How does a binder grip a surface crowded with carboxylates? Acidic side chains are costly to strip of water unless they receive polar partners, and at this site they share a largely helical face with a phenylalanine and an arginine. The target is a bacterial RNA methyltransferase, possibly a single domain of it, and the binder is a nanobody. All structures and binding outcomes here are predictions, with no measurement behind them.

Target sequence: MAYDEGLSFRVEEILADTSAFIAKKMFGGIGYLFRGNMTCGVIQNALIVRLSQQDYQTALQKPNTRKFEMTGKEMRGWLLVDPDGTSDDNDLKNWINSALQFSATLPPK

Starting nanobody: QVQLQESGGGLVQAGGSLRLSCAASGSISGFRGMTWYRQAPGKQREWVATMKSDGTTFYASSVEGRFTLSRDNAKNTVYLQMNSLKPEDTAVYYCNLRQRGSSYWGQGTQVTVSS

Structure prediction before any mutation:
């Protein structure tokens, strides 16, 4: 399954400037792990970010966001951001930083 | 600060060719790569192709084998050679240049492929 490798390139460059990470191809895209915890990634043309439950609920009300579902079930805390929400570099950085902030609250694996 | 100018768009019949240019002016120290995107009316922006600073290129499956990236370092320009064009390639084409710490977008160039 193809995914936006231009977006993943941008995400990787931002992560390299701010945090250590491990990239893994999975689930029809690519995921980025911070201290062993899946933090963000790219699925098809969208950014996926893992947020706290509170931030997730707030973020769903923003434009260009939608729920991530697996097998028809909402994966609460996992948010998709469509291309218009990631085209601006500051917006992309803000999404990634929000995901890193949540991931930093998780115990290392 | 970097400014980008796309050029080379236009109207072409299906099966034809165009070469797009993305020319960078200003400081390009810390160049990391350059990406072409395209957007048709009413559709989401679509990734087309990327060239990294080490020369590695990769392409969306919809254009692989038809589109080719190249670079002229002396002119700070990346080219997208588009062959065997199809009406589905009709879009505004944008370049994005990644530097360490930031990226920049061009204004876009229109490509129209008539059937």
């Amino acid at each position: 399954m193809a995914y936006d490798e231009g977006l993943s390139f941008r995400v990787e460059e931002i992560l390299a400037d701010t945090s250590a990470f491990i990239a893994k191809k999975m689930f029809g895209g690519i995921g980025y792990l911070f201290r062993g915890n899946m933090t963000c990634g790219v699925i098809q043309n969208a950014l996926i970010v893992r947020l706290s439950q509170q931030d997730y609920q707030t973020a769903l009300q923003k434009p260009n966001t939608r729920k991530f579902e697996m097998t028809g079930k909402e994966m609460r805390g996992w948010l998709l951001v469509d291309p218009d929400g990631t085209s601006d570099d500051n917006d992309l950085k803000n999404w990634i930083n929000s995901a890193l902030q949540f991931s930093a609250t998780l115990p290392p694996k | 600060q970097v400014q980008l100018q796309e050029s080379g768009g236009g109207l072409v019949q299906a099966g034809g060719s165009l070469r797009l240019s993305c020319a960078a002016s200003g400081s390009i120290s810390g160049f990391r790569g350059m990406t072409w995107y395209r957007q048709a009316p009413g559709k989401q922006r679509e990734w087309v192709a990327t060239m990294k600073s080490d020369g590695t290129t990769f392409y969306a499956s919809s254009v692989e084998g038809r589109f080719t990236l190249s670079r002229d370092n002396a002119k700070n320009t990346v080219y997208l050679q588009m062959n065997s064009l199809k009406p589905e390639d009709t879009a505004v084409y944008y370049c994005n240049l990644r530097q360490r710490g930031s990226s920049y977008w061009g204004q876009g160039t229109q490509v129209t492929v008539s059937s």

Numbering runs sequentially along each chain, without an antibody scheme. In the starting model, the nanobody's framework meets target Asp4, Glu5 and Gly6, its CDR2 lies against target Glu5 and Phe9, and its CDR1 and CDR3 bring arginines to target Glu13, Asp17 and Asp89. Each mutant is built on the best design so far, called the reference, and compared with it. All mutations are in the nanobody.

## Mutant 1: S103N

S103N is predicted to be strongly deleterious. In CDR3, Ser103 hydrogen-bonds to target Asp89. Asparagine can also donate hydrogen bonds, but the mutant yields no reliable binding pose, so the cause cannot be traced. The longer amide may fit poorly in this starting interface.

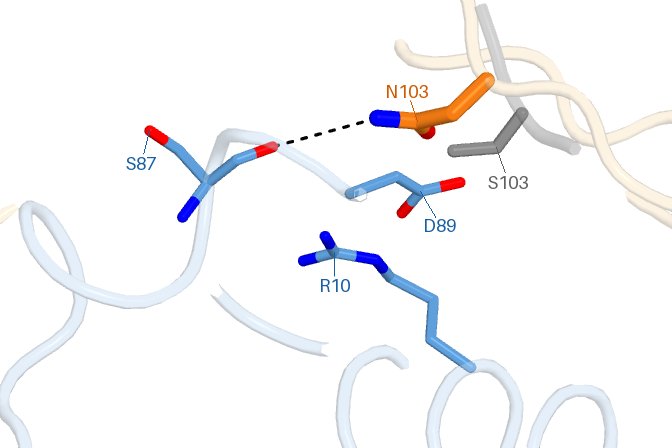
S103N near target Arg10, Ser87 and Asp89, with the old side chain gray, the new one orange and target residues blue. Only one of the repeated predictions is pictured each time, with dashes for its possible hydrogen bonds; the text goes by what most predictions agree on, which may be fewer bonds.

## Mutant 2: S103I

A strongly deleterious effect is predicted for S103I. Isoleucine removes the hydroxyl that serves target Asp89, and the model cannot place the nanobody with confidence. A branched hydrocarbon is plausibly a poor neighbor for that carboxylate.

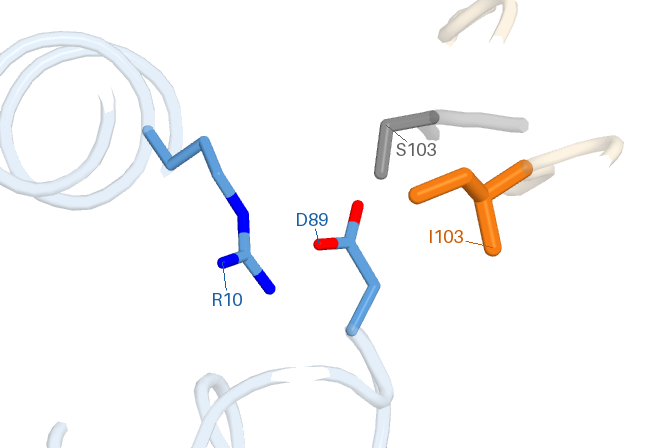
S103I beside target Arg10 and Asp89.

## Mutant 3: R32E

R32E is predicted to be highly deleterious. Arg32, in CDR1, lies against target Glu13 and forms a salt bridge with it. No dependable complex emerges with glutamate, which would presumably turn that attraction into repulsion. The starting design remains the reference.

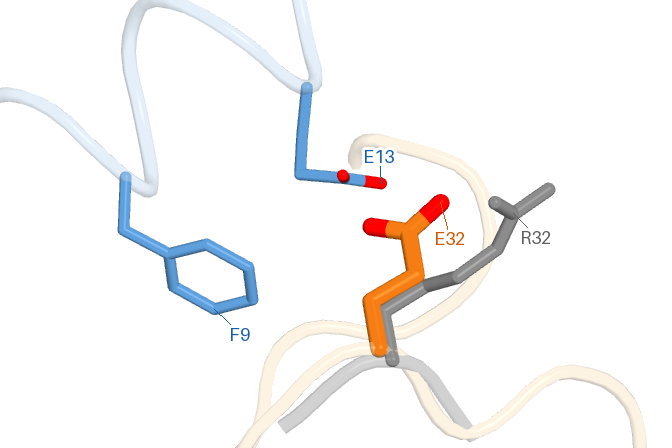
R32E, laid onto the earlier pose, with target Phe9 and Glu13.

## Mutant 4: S102R

S102R is predicted to be beneficial. This CDR3 position only grazes target Asp89, whether as serine or arginine, so no new salt bridge explains the gain. Added positive charge may suit the acidic surroundings.

Elsewhere, nanobody Arg32, Gln44 and Trp47 gain contact with target Phe9, Asp82 and Ala2, respectively. Nanobody Tyr37 loses its hydrogen bond to the target Leu7 backbone, while Trp47 leaves target Gly6 and Lys52 leaves target Phe9. S102R enters the reference.

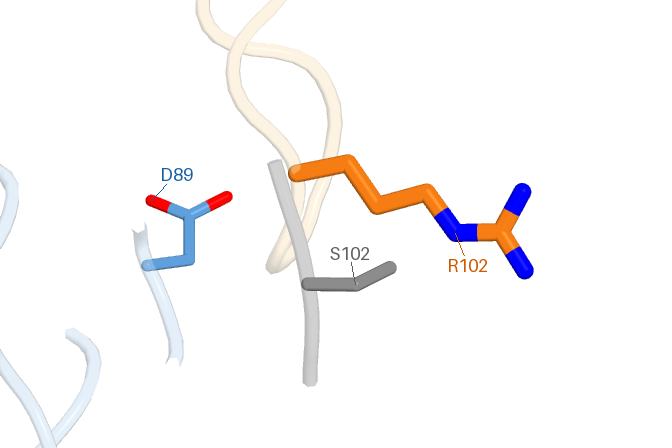
S102R with target Asp89.

## Mutant 5: R102W

For R102W, the predicted effect is deleterious. Tryptophan rests against target Asp89 and Asn90, making more local contact than arginine does. However, framework Trp47 loses its contacts with target Ala2 and Tyr3 and its backbone hydrogen bond to target Asn45. Those losses, or the missing charge, may outweigh the added surface. Arg102 stays.

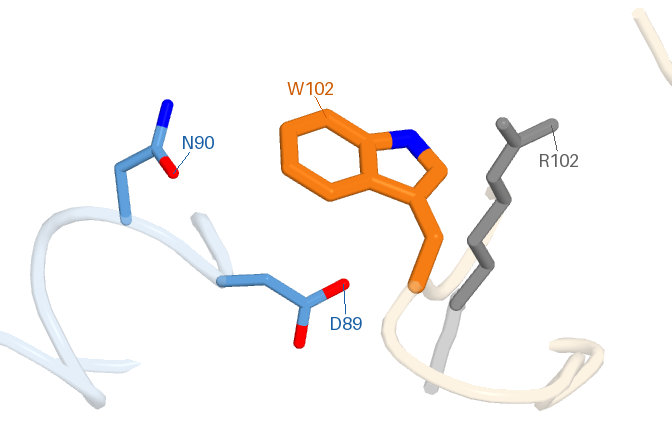
R102W with target Asp89 and Asn90.

## Mutant 6: G33A/Y59V

Together, G33A/Y59V is predicted to be beneficial. In CDR1, Gly33 scarcely reaches target Phe9, whereas the alanine methyl sits against the ring. In CDR2, position 59 stays at the fringe of target Ala2 with either side chain. Nanobody Lys52 regains target Phe9, Arg100 gains a salt bridge to target Asp17, and the Gly101 backbone hydrogen-bonds to target Glu13.

Better nonpolar cover for the ring is an appealing explanation, but neither mutation is tested alone. Both are carried forward.

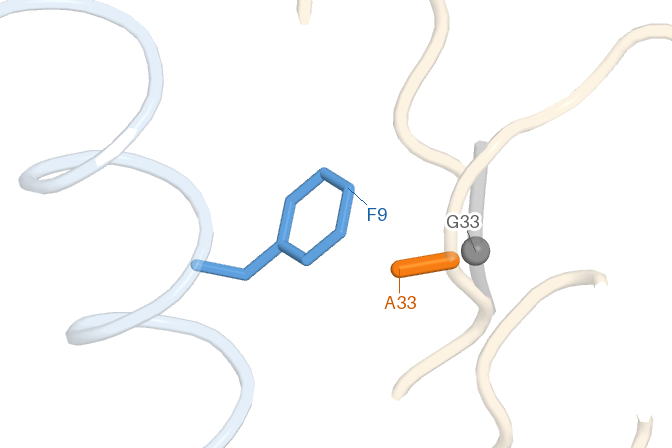
G33A with target Phe9.

## Mutant 7: S103N

On this reference, S103N is predicted to be neutral. Ser103 now hydrogen-bonds to target Arg10 and Asp89, also engaging the latter through its backbone. Asparagine keeps a bond to Arg10, trades the Asp89 bonds for simple contact, and reaches the backbone of target Ser87. The exchange appears even. Set beside mutant 1, this shows how much a substitution can depend on its background. Ser103 is retained.

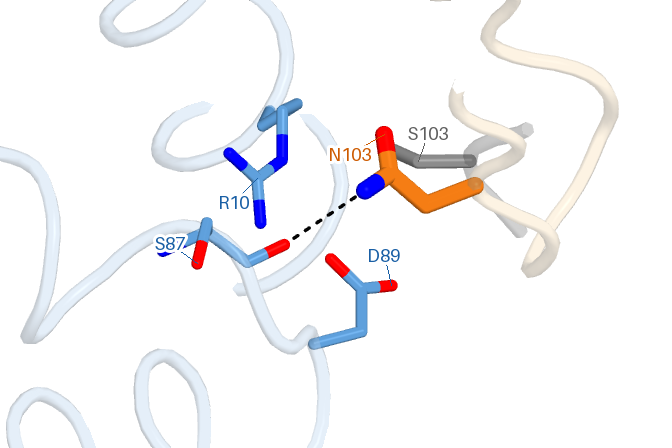
S103N among target Arg10, Ser87 and Asp89.

## Mutant 8: R100L/G101L

The prediction for R100L/G101L is strongly deleterious. In CDR3, Leu100 gives up the salt bridge to target Asp17 and only brushes target Glu13. Leu101 touches target Ile14, but the backbone hydrogen bond from Gly101 to Glu13 is gone. Framework Arg45 also loses its bond to the target Pro83 backbone. The new hydrophobic contact seems poor compensation, though the effects of the two leucines cannot be separated.

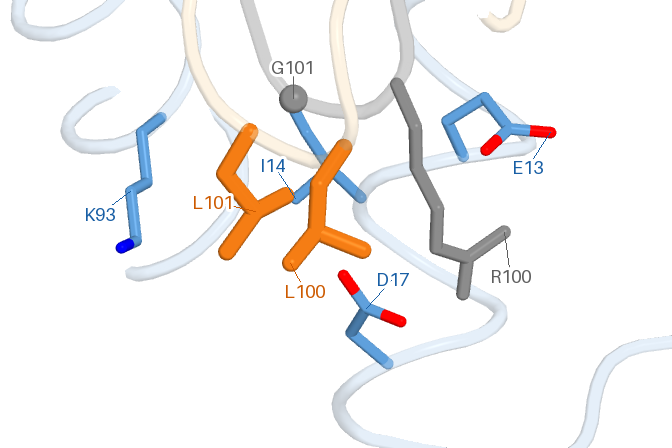
R100L/G101L with target Glu13, Ile14, Asp17 and Lys93.

## Mutant 9: T50H

T50H is predicted to be severely deleterious. Thr50, in CDR2, sits against target Glu5 and hydrogen-bonds to the backbone of target Gly6. With histidine, the docking becomes uncertain. A glycine lets a partner approach the helix closely, and an imidazole may be too large for that space.

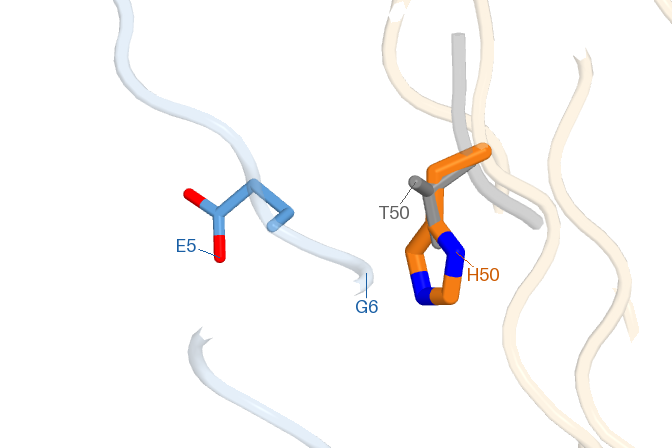
T50H, laid onto the earlier pose, with target Glu5 and Gly6.

## Mutant 10: R100Y/S103D

R100Y/S103D also comes out strongly deleterious in the prediction, leaving no trustworthy pose. Tyrosine removes the charge that pairs with target Asp17, while aspartate puts a carboxylate where Ser103 bonds to target Asp89 and Arg10. Repulsion from Asp89 is plausible, but either mutation could contribute.

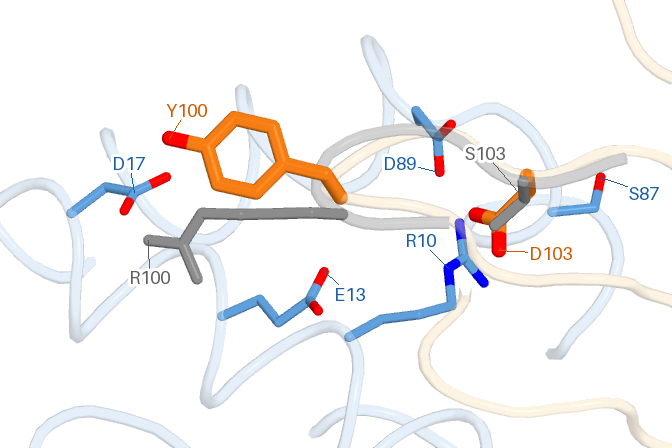
R100Y/S103D, laid onto the earlier pose, with target Arg10, Glu13, Asp17, Ser87 and Asp89.

## Mutant 11: F58P

F58P is predicted to be beneficial. Both phenylalanine and proline at this CDR2 position contact target Glu5, but with proline, nanobody Lys52 forms a salt bridge to that glutamate. The smaller, more rigid residue may make room for the pair or reshape the backbone nearby.

The gain comes despite losing the bridge from nanobody Arg100 to target Asp17 and the bond from nanobody Gly101 to target Glu13, so neither looks indispensable. Pro58 joins the reference.

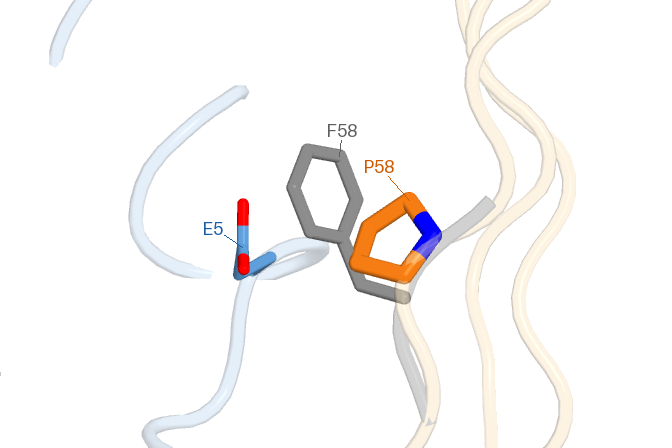
F58P against target Glu5.

## Mutant 12: T35V

Although it only swaps a hydroxyl for a methyl, T35V is predicted to be strongly deleterious. This CDR1 position touches target Gly6 either way. Elsewhere, nanobody Lys52 leaves target Phe9, Ser103 loses its bond to target Arg10, and Trp105 loses its bond to the target Ser87 backbone, although Arg100 recovers target Asp17. The local contact does not explain the penalty; the hydroxyl may help maintain the shape of the binding face.

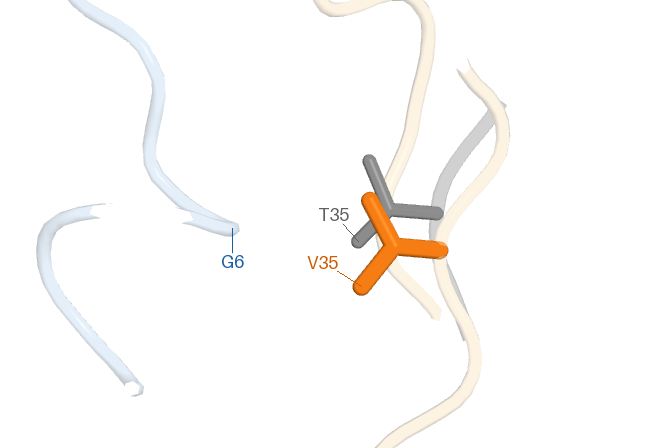
T35V against target Gly6.

## Mutant 13: R32H

A deleterious effect is predicted for R32H. Histidine preserves the contact with target Phe9, but offers target Glu13 a hydrogen bond in place of a salt bridge. Nanobody Lys52 also shifts its packing from Phe9 to target Glu5. Together with mutant 3, this suggests that position 32 favors a long, positively charged side chain.

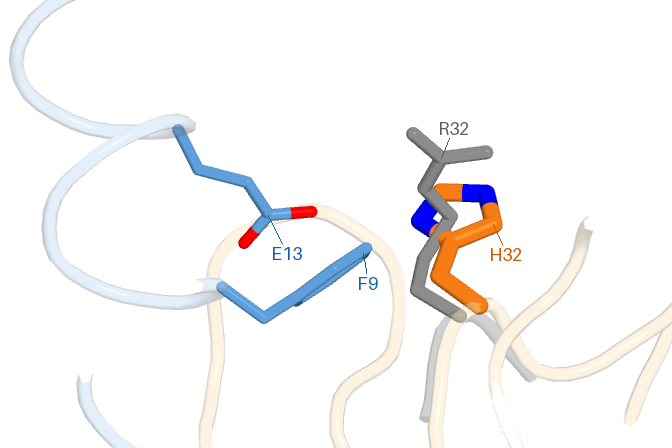
R32H with target Phe9 and Glu13.

## Mutant 14: G30S/P58I

G30S/P58I is predicted to be deleterious. Position 30, in CDR1, has no persistent target contact as glycine or serine, and Ile58 touches target Glu5 just as proline does. The contacts leave the result unexplained. Both mutations alter backbone preferences, so either might disturb the local conformation.

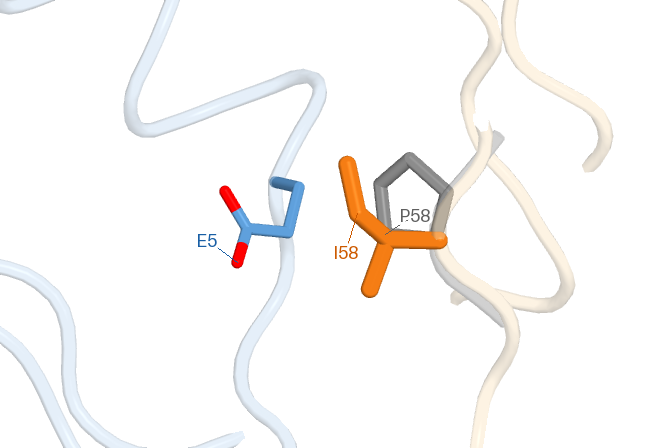
P58I against target Glu5.

## Mutant 15: K52S/R102E

The pair K52S/R102E is predicted to be highly deleterious. Lys52, in CDR2, bridges to target Glu5 and lies against target Phe9, while the short serine holds neither. Glu102 remains at the edge of target Asp89, now with the same charge. Both mutations make the nanobody less positive opposite an acidic surface, a likely liability, but their shares are unknown.

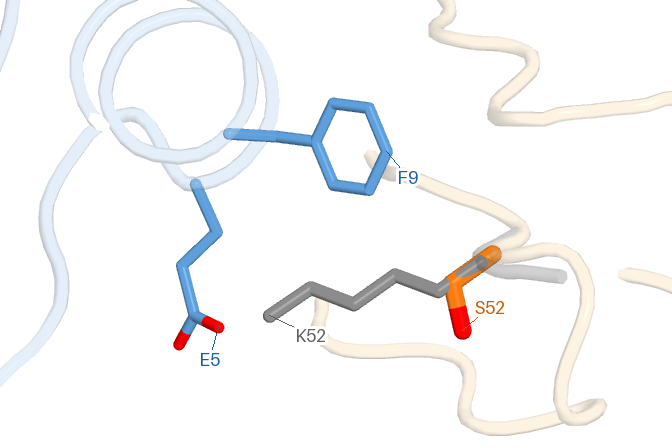
K52S with target Glu5 and Phe9.

## Mutant 16: R98S

R98S is predicted to be neutral. Arg98, in CDR3, forms salt bridges with target Glu13 and Asp89 and touches target Phe9, but it also presses against the like-charged target Arg10. Serine keeps only the Phe9 contact. Nanobody Arg32 loses its bridge to Glu13, Lys52 leaves Phe9, and Ser103 loses its bond to Arg10. Relief from repulsion may offset these losses. The reference keeps Arg98.

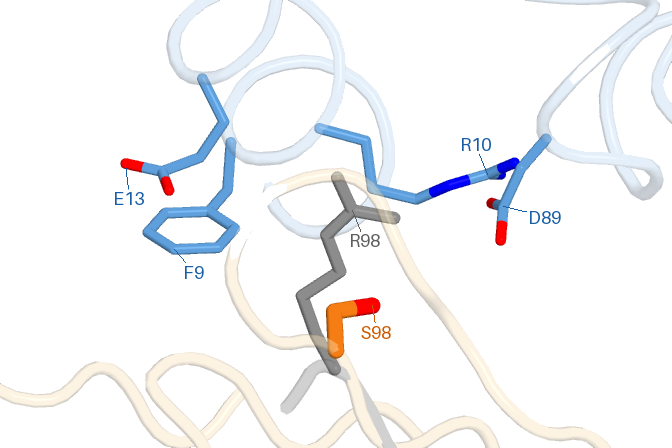
R98S among target Phe9, Arg10, Glu13 and Asp89.

## Mutant 17: R32Y/K52A

For R32Y/K52A, the model predicts a strongly deleterious effect and finds no convincing pose. The mutations remove the charges that pair with target Glu13 and Glu5, and alter both side chains' fit against target Phe9. The result agrees with mutants 13 and 15 without isolating either position.

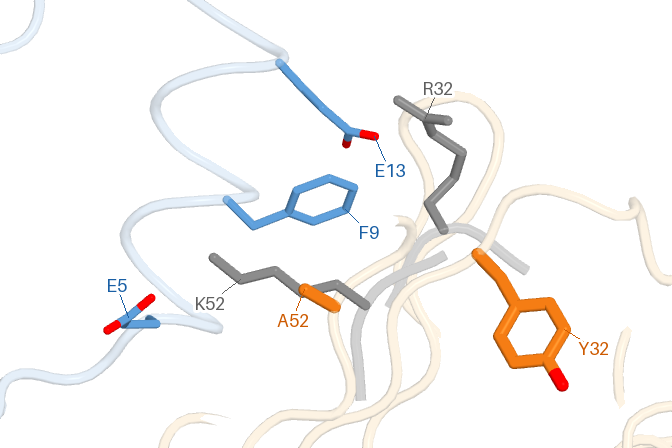
R32Y/K52A, laid onto the earlier pose, with target Glu5, Phe9 and Glu13.

## Mutant 18: R98N

R98N, like R98S, is predicted to be neutral. Asparagine retains target Phe9 while shedding both the salt bridges and the close approach to target Arg10. The nanobody Gly101 backbone regains target Glu13, and Lys52 shifts its packing from Phe9 to target Glu5. Arg98 stays, though its bridges seem to bring little net benefit.

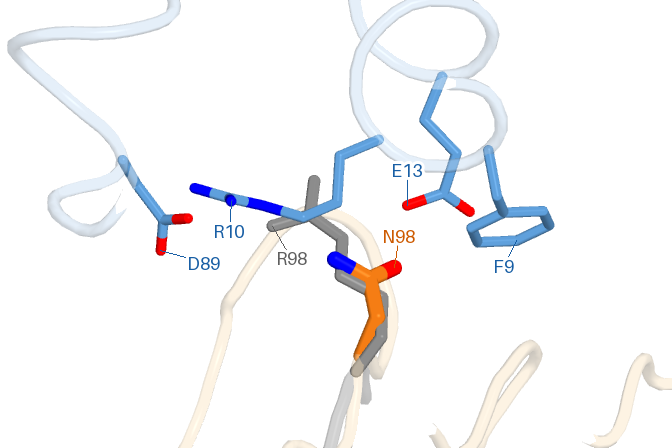
R98N among target Phe9, Arg10, Glu13 and Asp89.

## Mutant 19: P58K/S103N

P58K/S103N is predicted to be strongly deleterious, and the complex cannot be modelled reliably. Lysine replaces the compact proline at target Glu5, and asparagine replaces the hydroxyl serving target Arg10 and Asp89. Because S103N has been both deleterious and neutral on other backgrounds, the loss cannot be assigned to lysine alone.

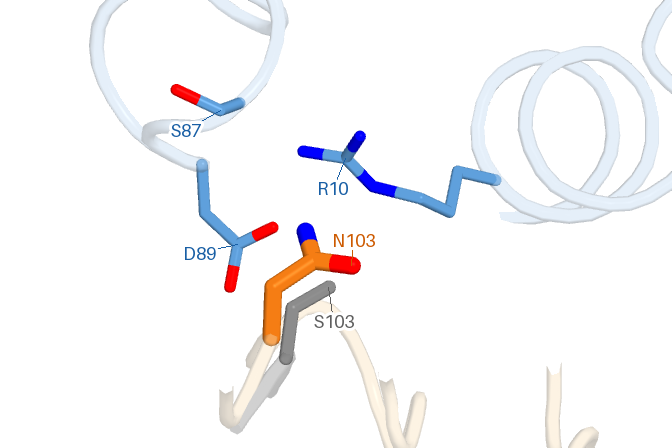
S103N, laid onto the earlier pose, with target Arg10, Ser87 and Asp89.

## What this target wants

The best design is mutant 11, carrying G33A/F58P/Y59V/S102R. It is predicted to be a large improvement on the start, with a confidently modelled interface.

Final nanobody: QVQLQESGGGLVQAGGSLRLSCAASGSISGFRAMTWYRQAPGKQREWVATMKSDGTTPVASSVEGRFTLSRDNAKNTVYLQMNSLKPEDTAVYYCNLRQRGRSYWGQGTQVTVSS

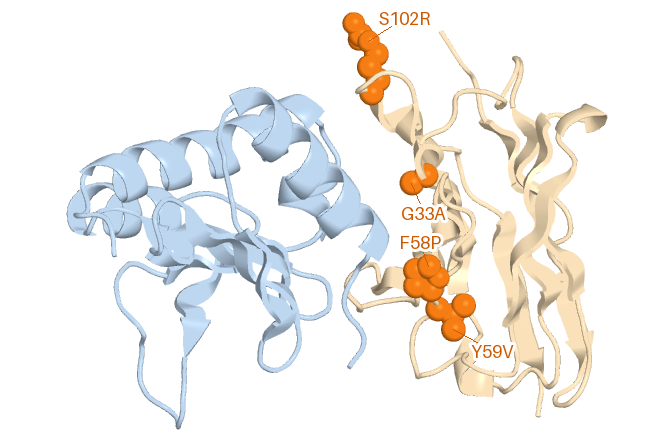
The final complex, with the target pale blue, the nanobody pale orange and side chains that differ from the start as orange spheres.

The predictions favor long, positive side chains that meet a target carboxylate while covering target Phe9: nanobody Arg32 at Glu13 and Lys52 at Glu5, though the latter is changed only in double mutants. Arginine is also preferred at peripheral position 102. Charge appears optional at position 98, close to target Arg10.

Close to the target, small residues are favored. These are nanobody Thr35 and Thr50 at target Gly6, Pro58 at target Glu5, and Ala33 at target Phe9, the last supported only together with Val59. Position 103 suits serine, which bonds to both target Arg10 and Asp89; asparagine is tolerated only in some settings.

The nanobody framework supplies the rest of the modelled interface, untested by mutation. Tyr37 bonds to target Asp4, Trp47 covers target Tyr3 through Glu5, Gln44 and Arg45 engage target Asp82 through Asp84, and Trp105 bonds to the target Ser87 backbone.

The predictions argue against acidic residues facing the target's carboxylates, extra bulk at position 50, loss of the hydroxyl at position 35, and hydrophobic replacements along the polar stretch of CDR3.